# Designing an antibody against a DUF1922 protein

An arginine projects from a helix of our target, offering a binder both a long carbon stem and a charged tip. The target is a DUF1922 domain-containing protein from a Nitrososphaeria archaeon, and the binder is an antibody Fv. All structures and binding effects here are computed rather than measured, and may be mistaken.

Target: MEVKALRREYKIVSCPNCGHLQITFAELSFTCYGCGKKNYVSSKYVLYRSENQEDARAMLLSLKMKKACKL

Starting binder: VH: QVQLVQSGAEVKKPGSSVKVSCKASGYTFTSHGLNWVRQAPGQGLEWMGWIYLRLGLIYYNPKFKGRVTITADKSTSTAYMELSSLRSEDTAVYYCARSNSYGALDYWGQGTTVTVSS VL: DIVMTQSPDSLAVSLGERATINCRSSQSLRISELGDFLEWYQQKPGQPPKLLIYKASTRASGVPDRFSGSGSGTDFTLTISSLQAEDVAVYYCFHTVEFPFTFGGGTKVEIK

Here is the predicted structure of the unmutated complex.
Amino acid sequence: MEVKALRREYKIVSCPNCGHLQITFAELSFTCYGCGKKNYVSSKYVLYRSENQEDARAMLLSLKMKKACKL
Amino acid sequence: QVQLVQSGAEVKKPGSSVKVSCKASGYTFTSHGLNWVRQAPGQGLEWMGWIYLRLGLIYYNPKFKGRVTITADKSTSTAYMELSSLRSEDTAVYYCARSNSYGALDYWGQGTTVTVSS
Amino acid sequence: DIVMTQSPDSLAVSLGERATINCRSSQSLRISELGDFLEWYQQKPGQPPKLLIYKASTRASGVPDRFSGSGSGTDFTLTISSLQAEDVAVYYCFHTVEFPFTFGGGTKVEIK
């Protein structure tokens, strides 16, 4: 039996309620780790997408740093 | 067979600069982050900064107050770290270390000893 | 900055006995659905650090089964189930959750 890794698309989403930035690999909905609200995964909330987890994580770190510098 | 080979030991005077090289082989250089970490004699590890060429990202530890510059040459698969305005407190072993697919530092260079003395 | 606090600073353990090292972070090390980005490194005198554990509990390639990582959020543990002579080293925790990345202060493990 050949075991193939399920291709995951890692998406950086901004919560439409509170602006919290996070990564999800969910296809339909995500729950915001900042405010707890459940949101549909929609292209308007997606800032970045990649099948590479490290690329998504590195971009998230960068986006969070940029947001923190604006405060 | 991933390998990170660093440049040789340096002795420097206060106020000068040092530039340490890290030549990578055995993997696609631009597809992994590269970190710089230092360790003063008898002390712990201190993260200095990171470069990730595929995304064009460079970030520094603000504790170095802009004295650190990280660069890379894709054609030679070589990263560089330059530390300016050297002080005796900068005496340390300087390491380069590759991030794996999960951000962990899975391969390290052999270390470069930089001694800052009058 | 996330502060990484290791305990104890040093410990002495008899050969074949269990060594336990703790790491506490000042903030959660969880990245959303990806898990905890906490790593453990081993450093022997005169050598560069060596990756042991990443994502809190995943053993790096070539690391013996006696090393295990556990914990989540802000509290993490490295366990050496049966200490060997070659395990004498300083152990560091490290996070990669936000810039700047920071190490714990280290835990020196010695043979009793």

H: and L: mark heavy- and light-chain residues, numbered sequentially along each chain; target residues have no prefix. That arginine is R57, on a helical face running from Q53 to M65, beside a strand-and-loop patch containing I23, T24, F25 and Y33. Each design is compared with the working design, the best so far.

## L:R30K

Where does this mutation belong: stronger predicted binder, weaker, or no change?

Result: Stronger. It becomes the working design.

In CDR-L1, lysine rests against Y33 just as arginine did, so the local contact does not explain the gain. Changes elsewhere may: the backbones of H:G33 and L:V97 gain hydrogen bonds to E54 and K64, and L:I31 reaches L60.

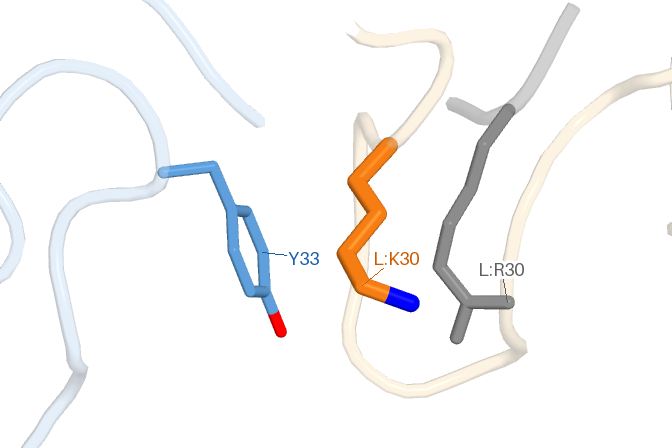
L:R30K beside Y33, with the old side chain gray, the new one orange and target residues blue. The close-ups each come from a single predicted structure, whose polar contacts are dashed; some don't hold up in repeat predictions, and the text doesn't count them.

## H:R54N + H:G103Q + L:K30L + L:S32F

Do these mutations undermine what the working design does well?

Result: Yes, predicted binding falls sharply.

In CDR-H2, H:N54 trades a salt bridge with D55 for a neutral hydrogen bond. H:Q103 in CDR-H3 reaches L61, and both new light-chain residues touch Y33, but L:T96 in CDR-L3 loses a hydrogen bond to R57. The added packing apparently cannot repay the polar losses.

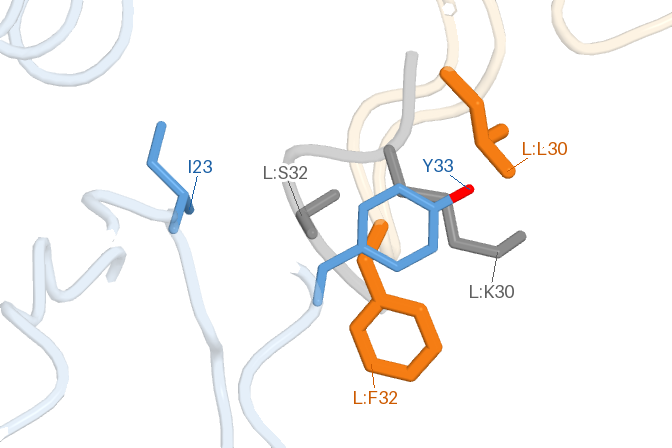
L:S32F and L:K30L with I23 and Y33.

## H:G33K + H:G103D + L:S32G + L:L34H

Is this a worse binder than the working design?

Result: Yes, it is predicted to bind worse.

H:K33 in CDR-H1 bonds to the E54 backbone, and H:D103 forms a salt bridge with R57. L:H34 keeps leucine's contact with F25, and L:G32 remains peripheral. Yet L:T96 again loses a bond to R57, and L:E33 its packing against F25.

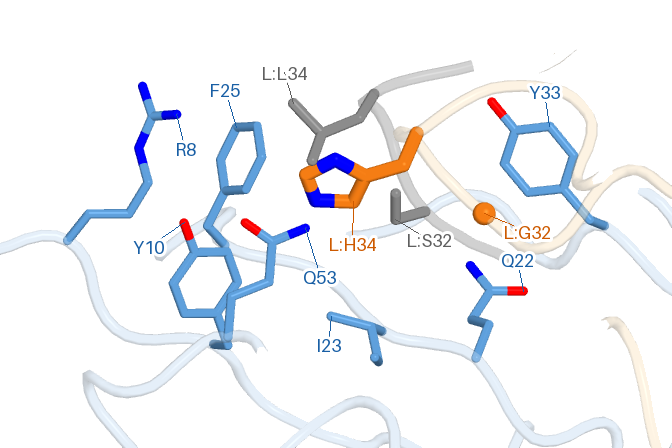
L:L34H and L:S32G near I23, F25 and Y33.

## H:G103D + L:K30R + L:F99L

Would this variant bind better or worse?

Result: Far worse, by prediction.

L:L99 in CDR-L3 still meets L61 and M65, and L:R30 still meets Y33, though it reverses our earlier gain. H:D103 pairs with R57 while L:T96 loses a bond there, suggesting that the two compete for the arginine.

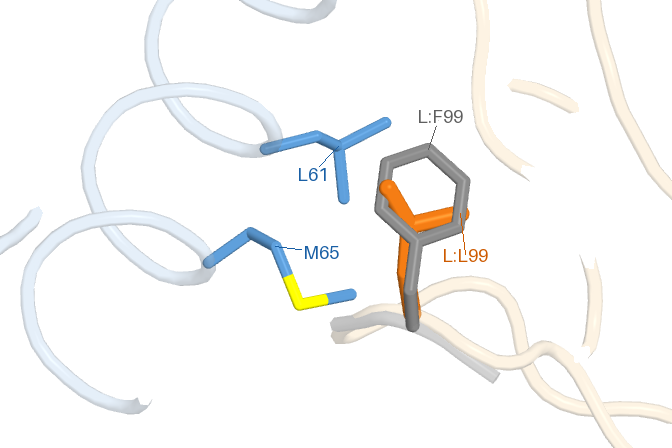
L:F99L with L61 and M65.

## H:G33K + H:G103R + L:K30Y + L:E98F

If we make these mutations, do we lose affinity?

Result: Yes, predicted affinity drops steeply.

The variant has no reliable modelled placement, so its contacts are unknown. Two glycines near the helix become long, positive residues, one beside the positive R57. Crowding or repulsion is plausible, but neither light-chain mutation can be cleared.

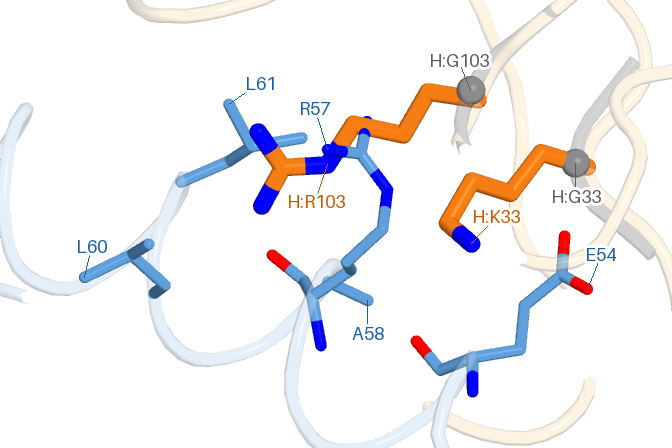
H:G103R and H:G33K near E54 and R57, with the variant laid onto the earlier design's pose.

## H:Y52F + H:S99R + H:G103A + L:E33L

Can you tell me whether this variant binds more tightly or more loosely?

Result: Much more loosely, in the model.

H:F52 lacks the hydroxyl that bonded to D55, and L:L33 cannot reproduce glutamate's bonds to T24 and the F25 backbone. H:R99 pairs with E54 but brings positive charge close to R57, while H:A103 only brushes both.

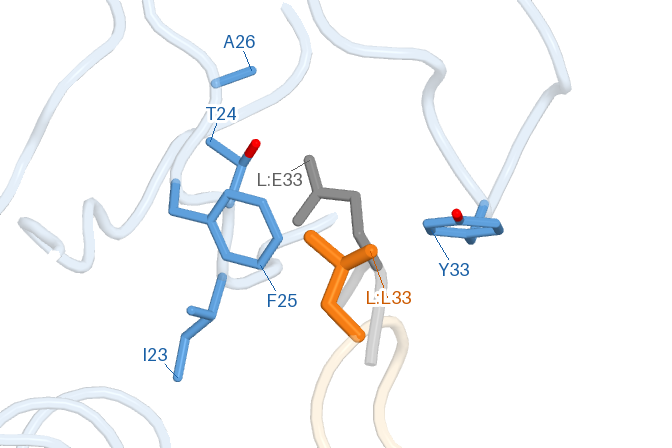
L:E33L with T24 and F25.

## H:S31I + H:G33S + L:F99M + L:F101L

Stronger, weaker or unchanged: which do you expect?

Result: A weaker predicted binder.

H:I31 stays marginal, H:S33 bonds to E54, and L:M99 still covers L61 and M65. The smaller L:L101, however, loses phenylalanine's contact with L61, and L:T96 gives up a bond to R57. Either loss could matter.

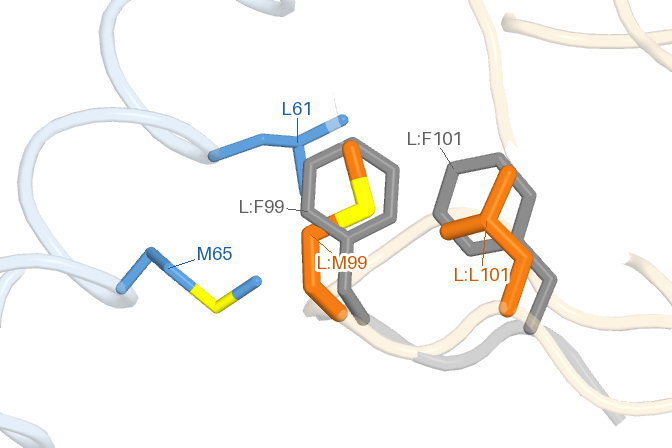
L:F99M and L:F101L with L61 and M65.

## H:R54K + H:L55F + L:I31V + L:F37A

Does this set undercut the working design?

Result: No, predicted binding improves, and all four mutations carry forward.

H:K54 preserves the D55 salt bridge. H:F55 extends leucine's contact with D55 to A58 and M59, a greasy surface suited to a ring. In CDR-L1, L:V31 exchanges L60 contact for a backbone-to-backbone bond with I23, while L:A37 largely releases R57. The smaller residues may let that loop settle, though no mutation is isolated.

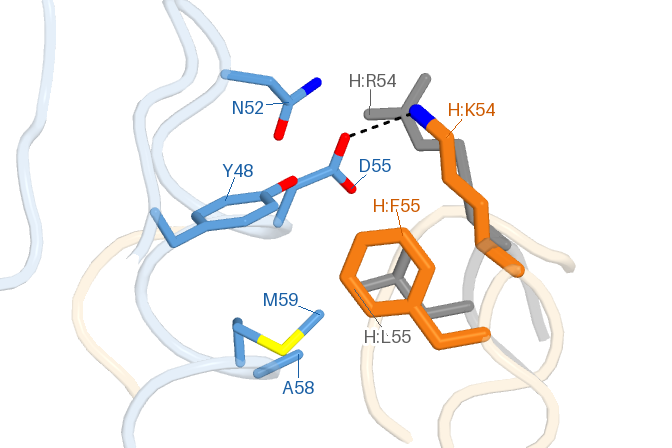
H:L55F and H:R54K with D55, A58 and M59.

## L:V97F

Is the binder worse after this mutation?

Result: No, predicted binding is about the same, and we keep valine for now.

This CDR-L3 position bonds to K64 through its backbone, which either residue can do. The ring adds contact with K64 without evident benefit.

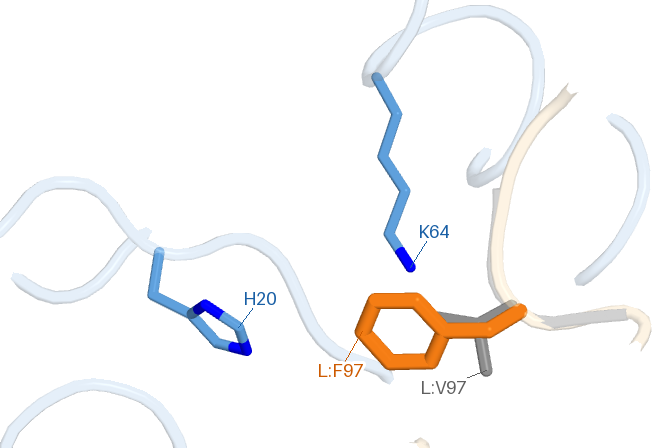
L:V97F with H20 and K64.

## H:G103V + L:E33V + L:T96Y

Better or worse than the working design?

Result: Far worse in the prediction.

L:V33 loses the bonds to T24 and the F25 backbone. L:Y96 lies against R57 and keeps its backbone bond, but lacks threonine's side-chain bond. H:V103 finds no lasting partner. Packing seems a poor substitute for these polar contacts.

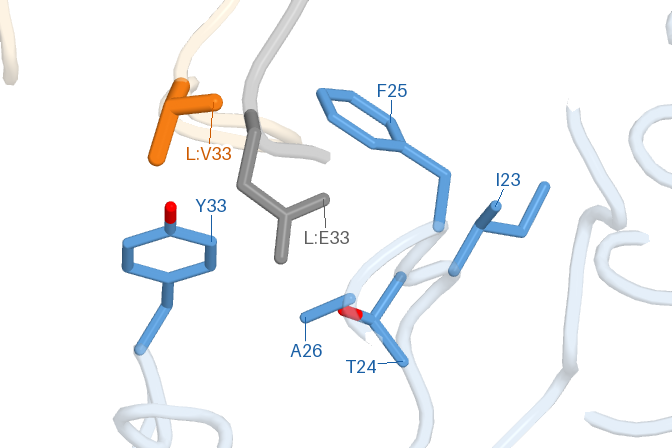
L:E33V with T24, F25 and Y33.

## H:G103D + L:T96L + L:F99W

Does this combination cost us affinity?

Result: Yes, a great deal of predicted affinity.

L:L96 has no hydroxyl and holds R57 only through its backbone. The salt bridge from H:D103 does not rescue the design, and the larger L:W99 finds no partners beyond L61 and M65.

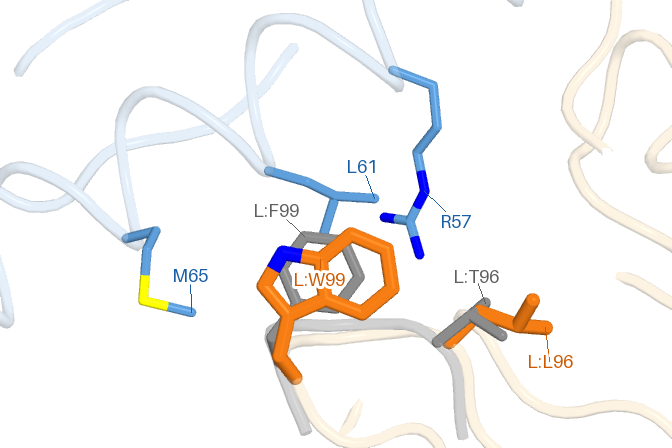
L:F99W and L:T96L with R57, L61 and M65.

## H:D106F + L:L34D + L:V97F

Would you say this variant binds more tightly or more loosely?

Result: More tightly, as modelled. It becomes the working design.

L:D34 retains leucine's F25 contact while adding a salt bridge with R8 and a hydrogen bond to Q53. H:H32 and H:G33 also gain bonds to E54. Since L:V97F made little difference alone, the aspartate is an appealing explanation, but H:F106 in CDR-H3 could act indirectly despite having no steady target contact.

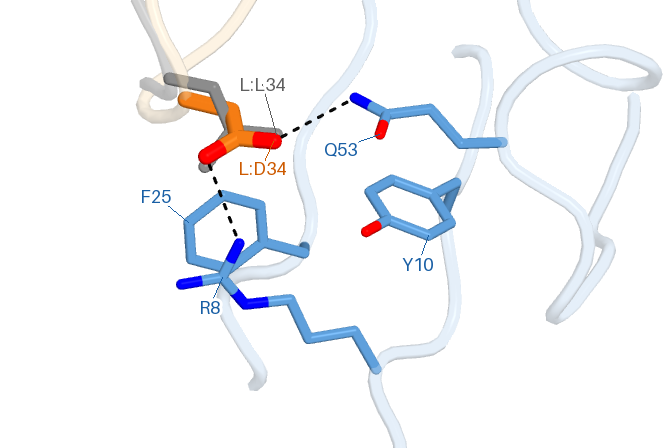
L:L34D with R8, F25 and Q53.

## L:A37Y

Which bin fits here: stronger, weaker or no change?

Result: Weaker, by prediction.

Tyrosine restores a ring against R57, but H:Y102 loses its packing there, and H:S101 and H:Y52 lose bonds to the helix backbone. Bulk here may displace better heavy-chain contacts.

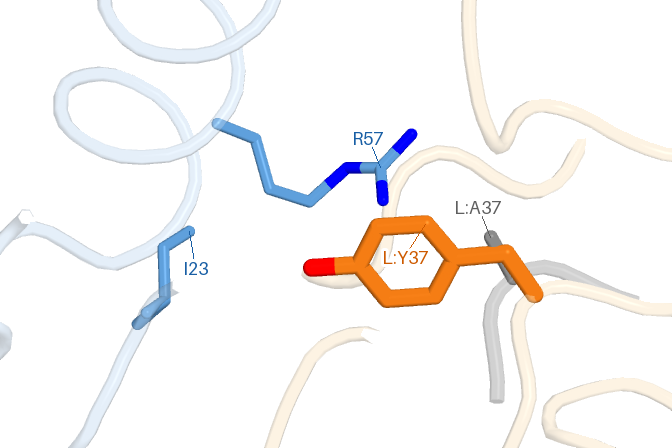
L:A37Y with I23 and R57.

## H:L57N

Does this mutation erode the existing fit?

Result: No, predicted binding keeps pace; leucine stays.

In CDR-H2, asparagine swaps packing against S62 for a hydrogen bond. That small, polar residue appears to accept either partner.

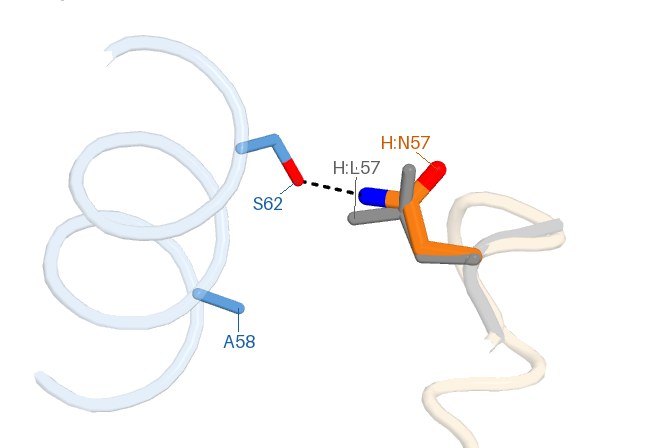
H:L57N with A58 and S62.

## H:F55L + H:Y102E + L:D34E

Do these mutations leave us with a poorer binder?

Result: Yes, binding is predicted to weaken.

H:L55 gives up A58 and M59. H:E102 loses tyrosine's packing against R57 and forms no salt bridge with it. The longer L:E34 keeps R8 but misses Q53, suggesting that reach matters alongside charge.

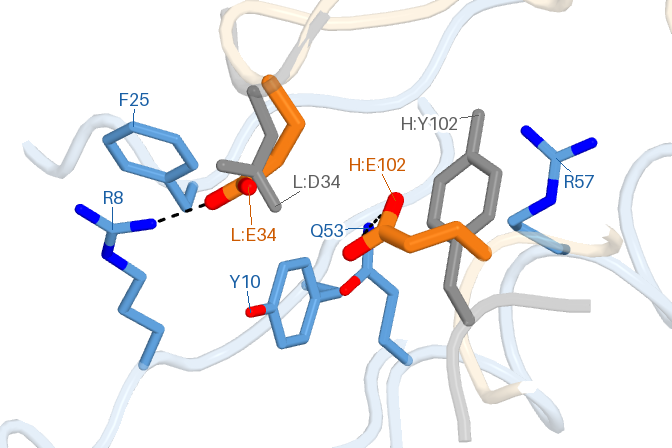
L:D34E and H:Y102E with R8, Q53 and R57.

## H:H32Y + H:W50R + H:K54P + L:S32G

Would this variant do better or worse?

Result: Much worse, as computed.

Every substitution surrenders something. H:Y32 loses the E54 bond, H:R50 only grazes A58 where tryptophan sat against it, and H:P54 cannot form the D55 salt bridge. L:G32 loosens contact with I23 and Y33.

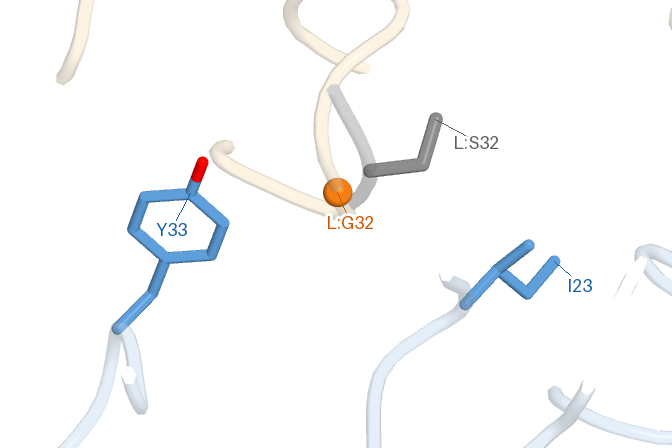
L:S32G with I23 and Y33.

## H:S31G + L:E33I + L:F99Y

If we make these changes, is affinity lost?

Result: Yes, predicted affinity falls.

H:G31 remains peripheral to E54, and L:Y99 keeps L61 and M65. The likeliest cost is L:I33, which, like leucine and valine before it, cannot supply glutamate's bonds to T24 and the F25 backbone.

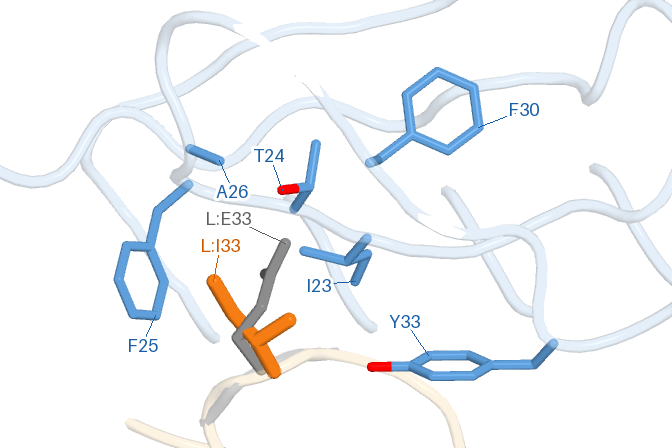
L:E33I with T24, F25 and Y33.

## H:G33N + H:N100H + L:K30I + L:S32F

Tell me, is the hold tighter or looser?

Result: Far looser, in the model.

H:H100 gains a bond to E54 as H:N33 loses one. L:I30 keeps Y33 and L:F32 reaches Q53, but the backbone pairings of L:V31 with I23 and H:S101 with E54 disappear. Added bulk may push the loops out of register.

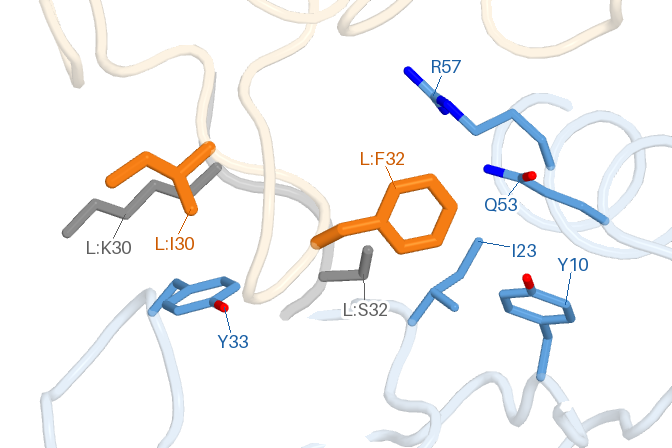
L:S32F and L:K30I with I23, Y33 and Q53.

## What this target wants

The best design carries H:R54K + H:L55F + H:D106F + L:R30K + L:I31V + L:L34D + L:F37A + L:V97F. It is predicted to bind far better than the start, with a confidently modelled interface.

Final binder: VH: QVQLVQSGAEVKKPGSSVKVSCKASGYTFTSHGLNWVRQAPGQGLEWMGWIYLKFGLIYYNPKFKGRVTITADKSTSTAYMELSSLRSEDTAVYYCARSNSYGALFYWGQGTTVTVSS VL: DIVMTQSPDSLAVSLGERATINCRSSQSLKVSEDGDALEWYQQKPGQPPKLLIYKASTRASGVPDRFSGSGSGTDFTLTISSLQAEDVAVYYCFHTFEFPFTFGGGTKVEIK

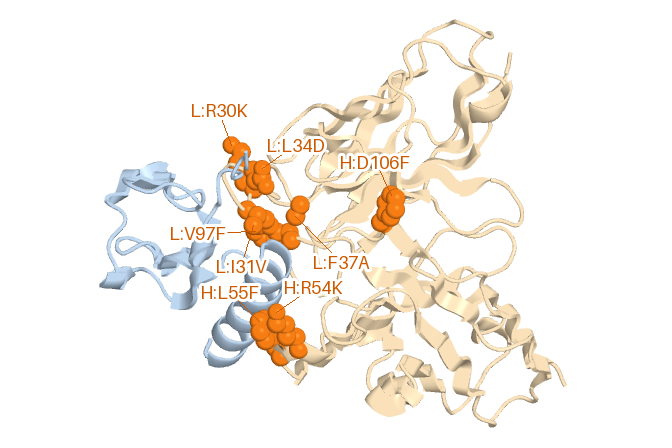
The final complex, with the target pale blue, the binder pale orange and side chains that differ from the start as orange spheres.

Along the helix, the predictions favor polar partners for the charged residues: H:H32 and the H:G33 backbone for E54, positive H:K54 and the H:Y52 hydroxyl for D55, and L:T96 and H:Y102 for R57. Aromatic rings at H:W50, H:F55, L:F99 and L:F101 cover A58, M59, L61 and M65.

At the neighboring patch, they favor lysine at L:30 beside Y33, compact L:V31 and L:S32 against I23, glutamate at L:33 for T24 and the F25 backbone, and aspartate at L:34 for R8 and Q53. H:57 and L:97 tolerate the alternatives tried.

They disfavor tyrosine at L:37. With less certainty, because these mutations came in groups, they also disfavor replacing H:G33 or H:G103, putting greasy residues at L:33, and giving up the L:T96 hydroxyl, even for a new salt bridge to R57.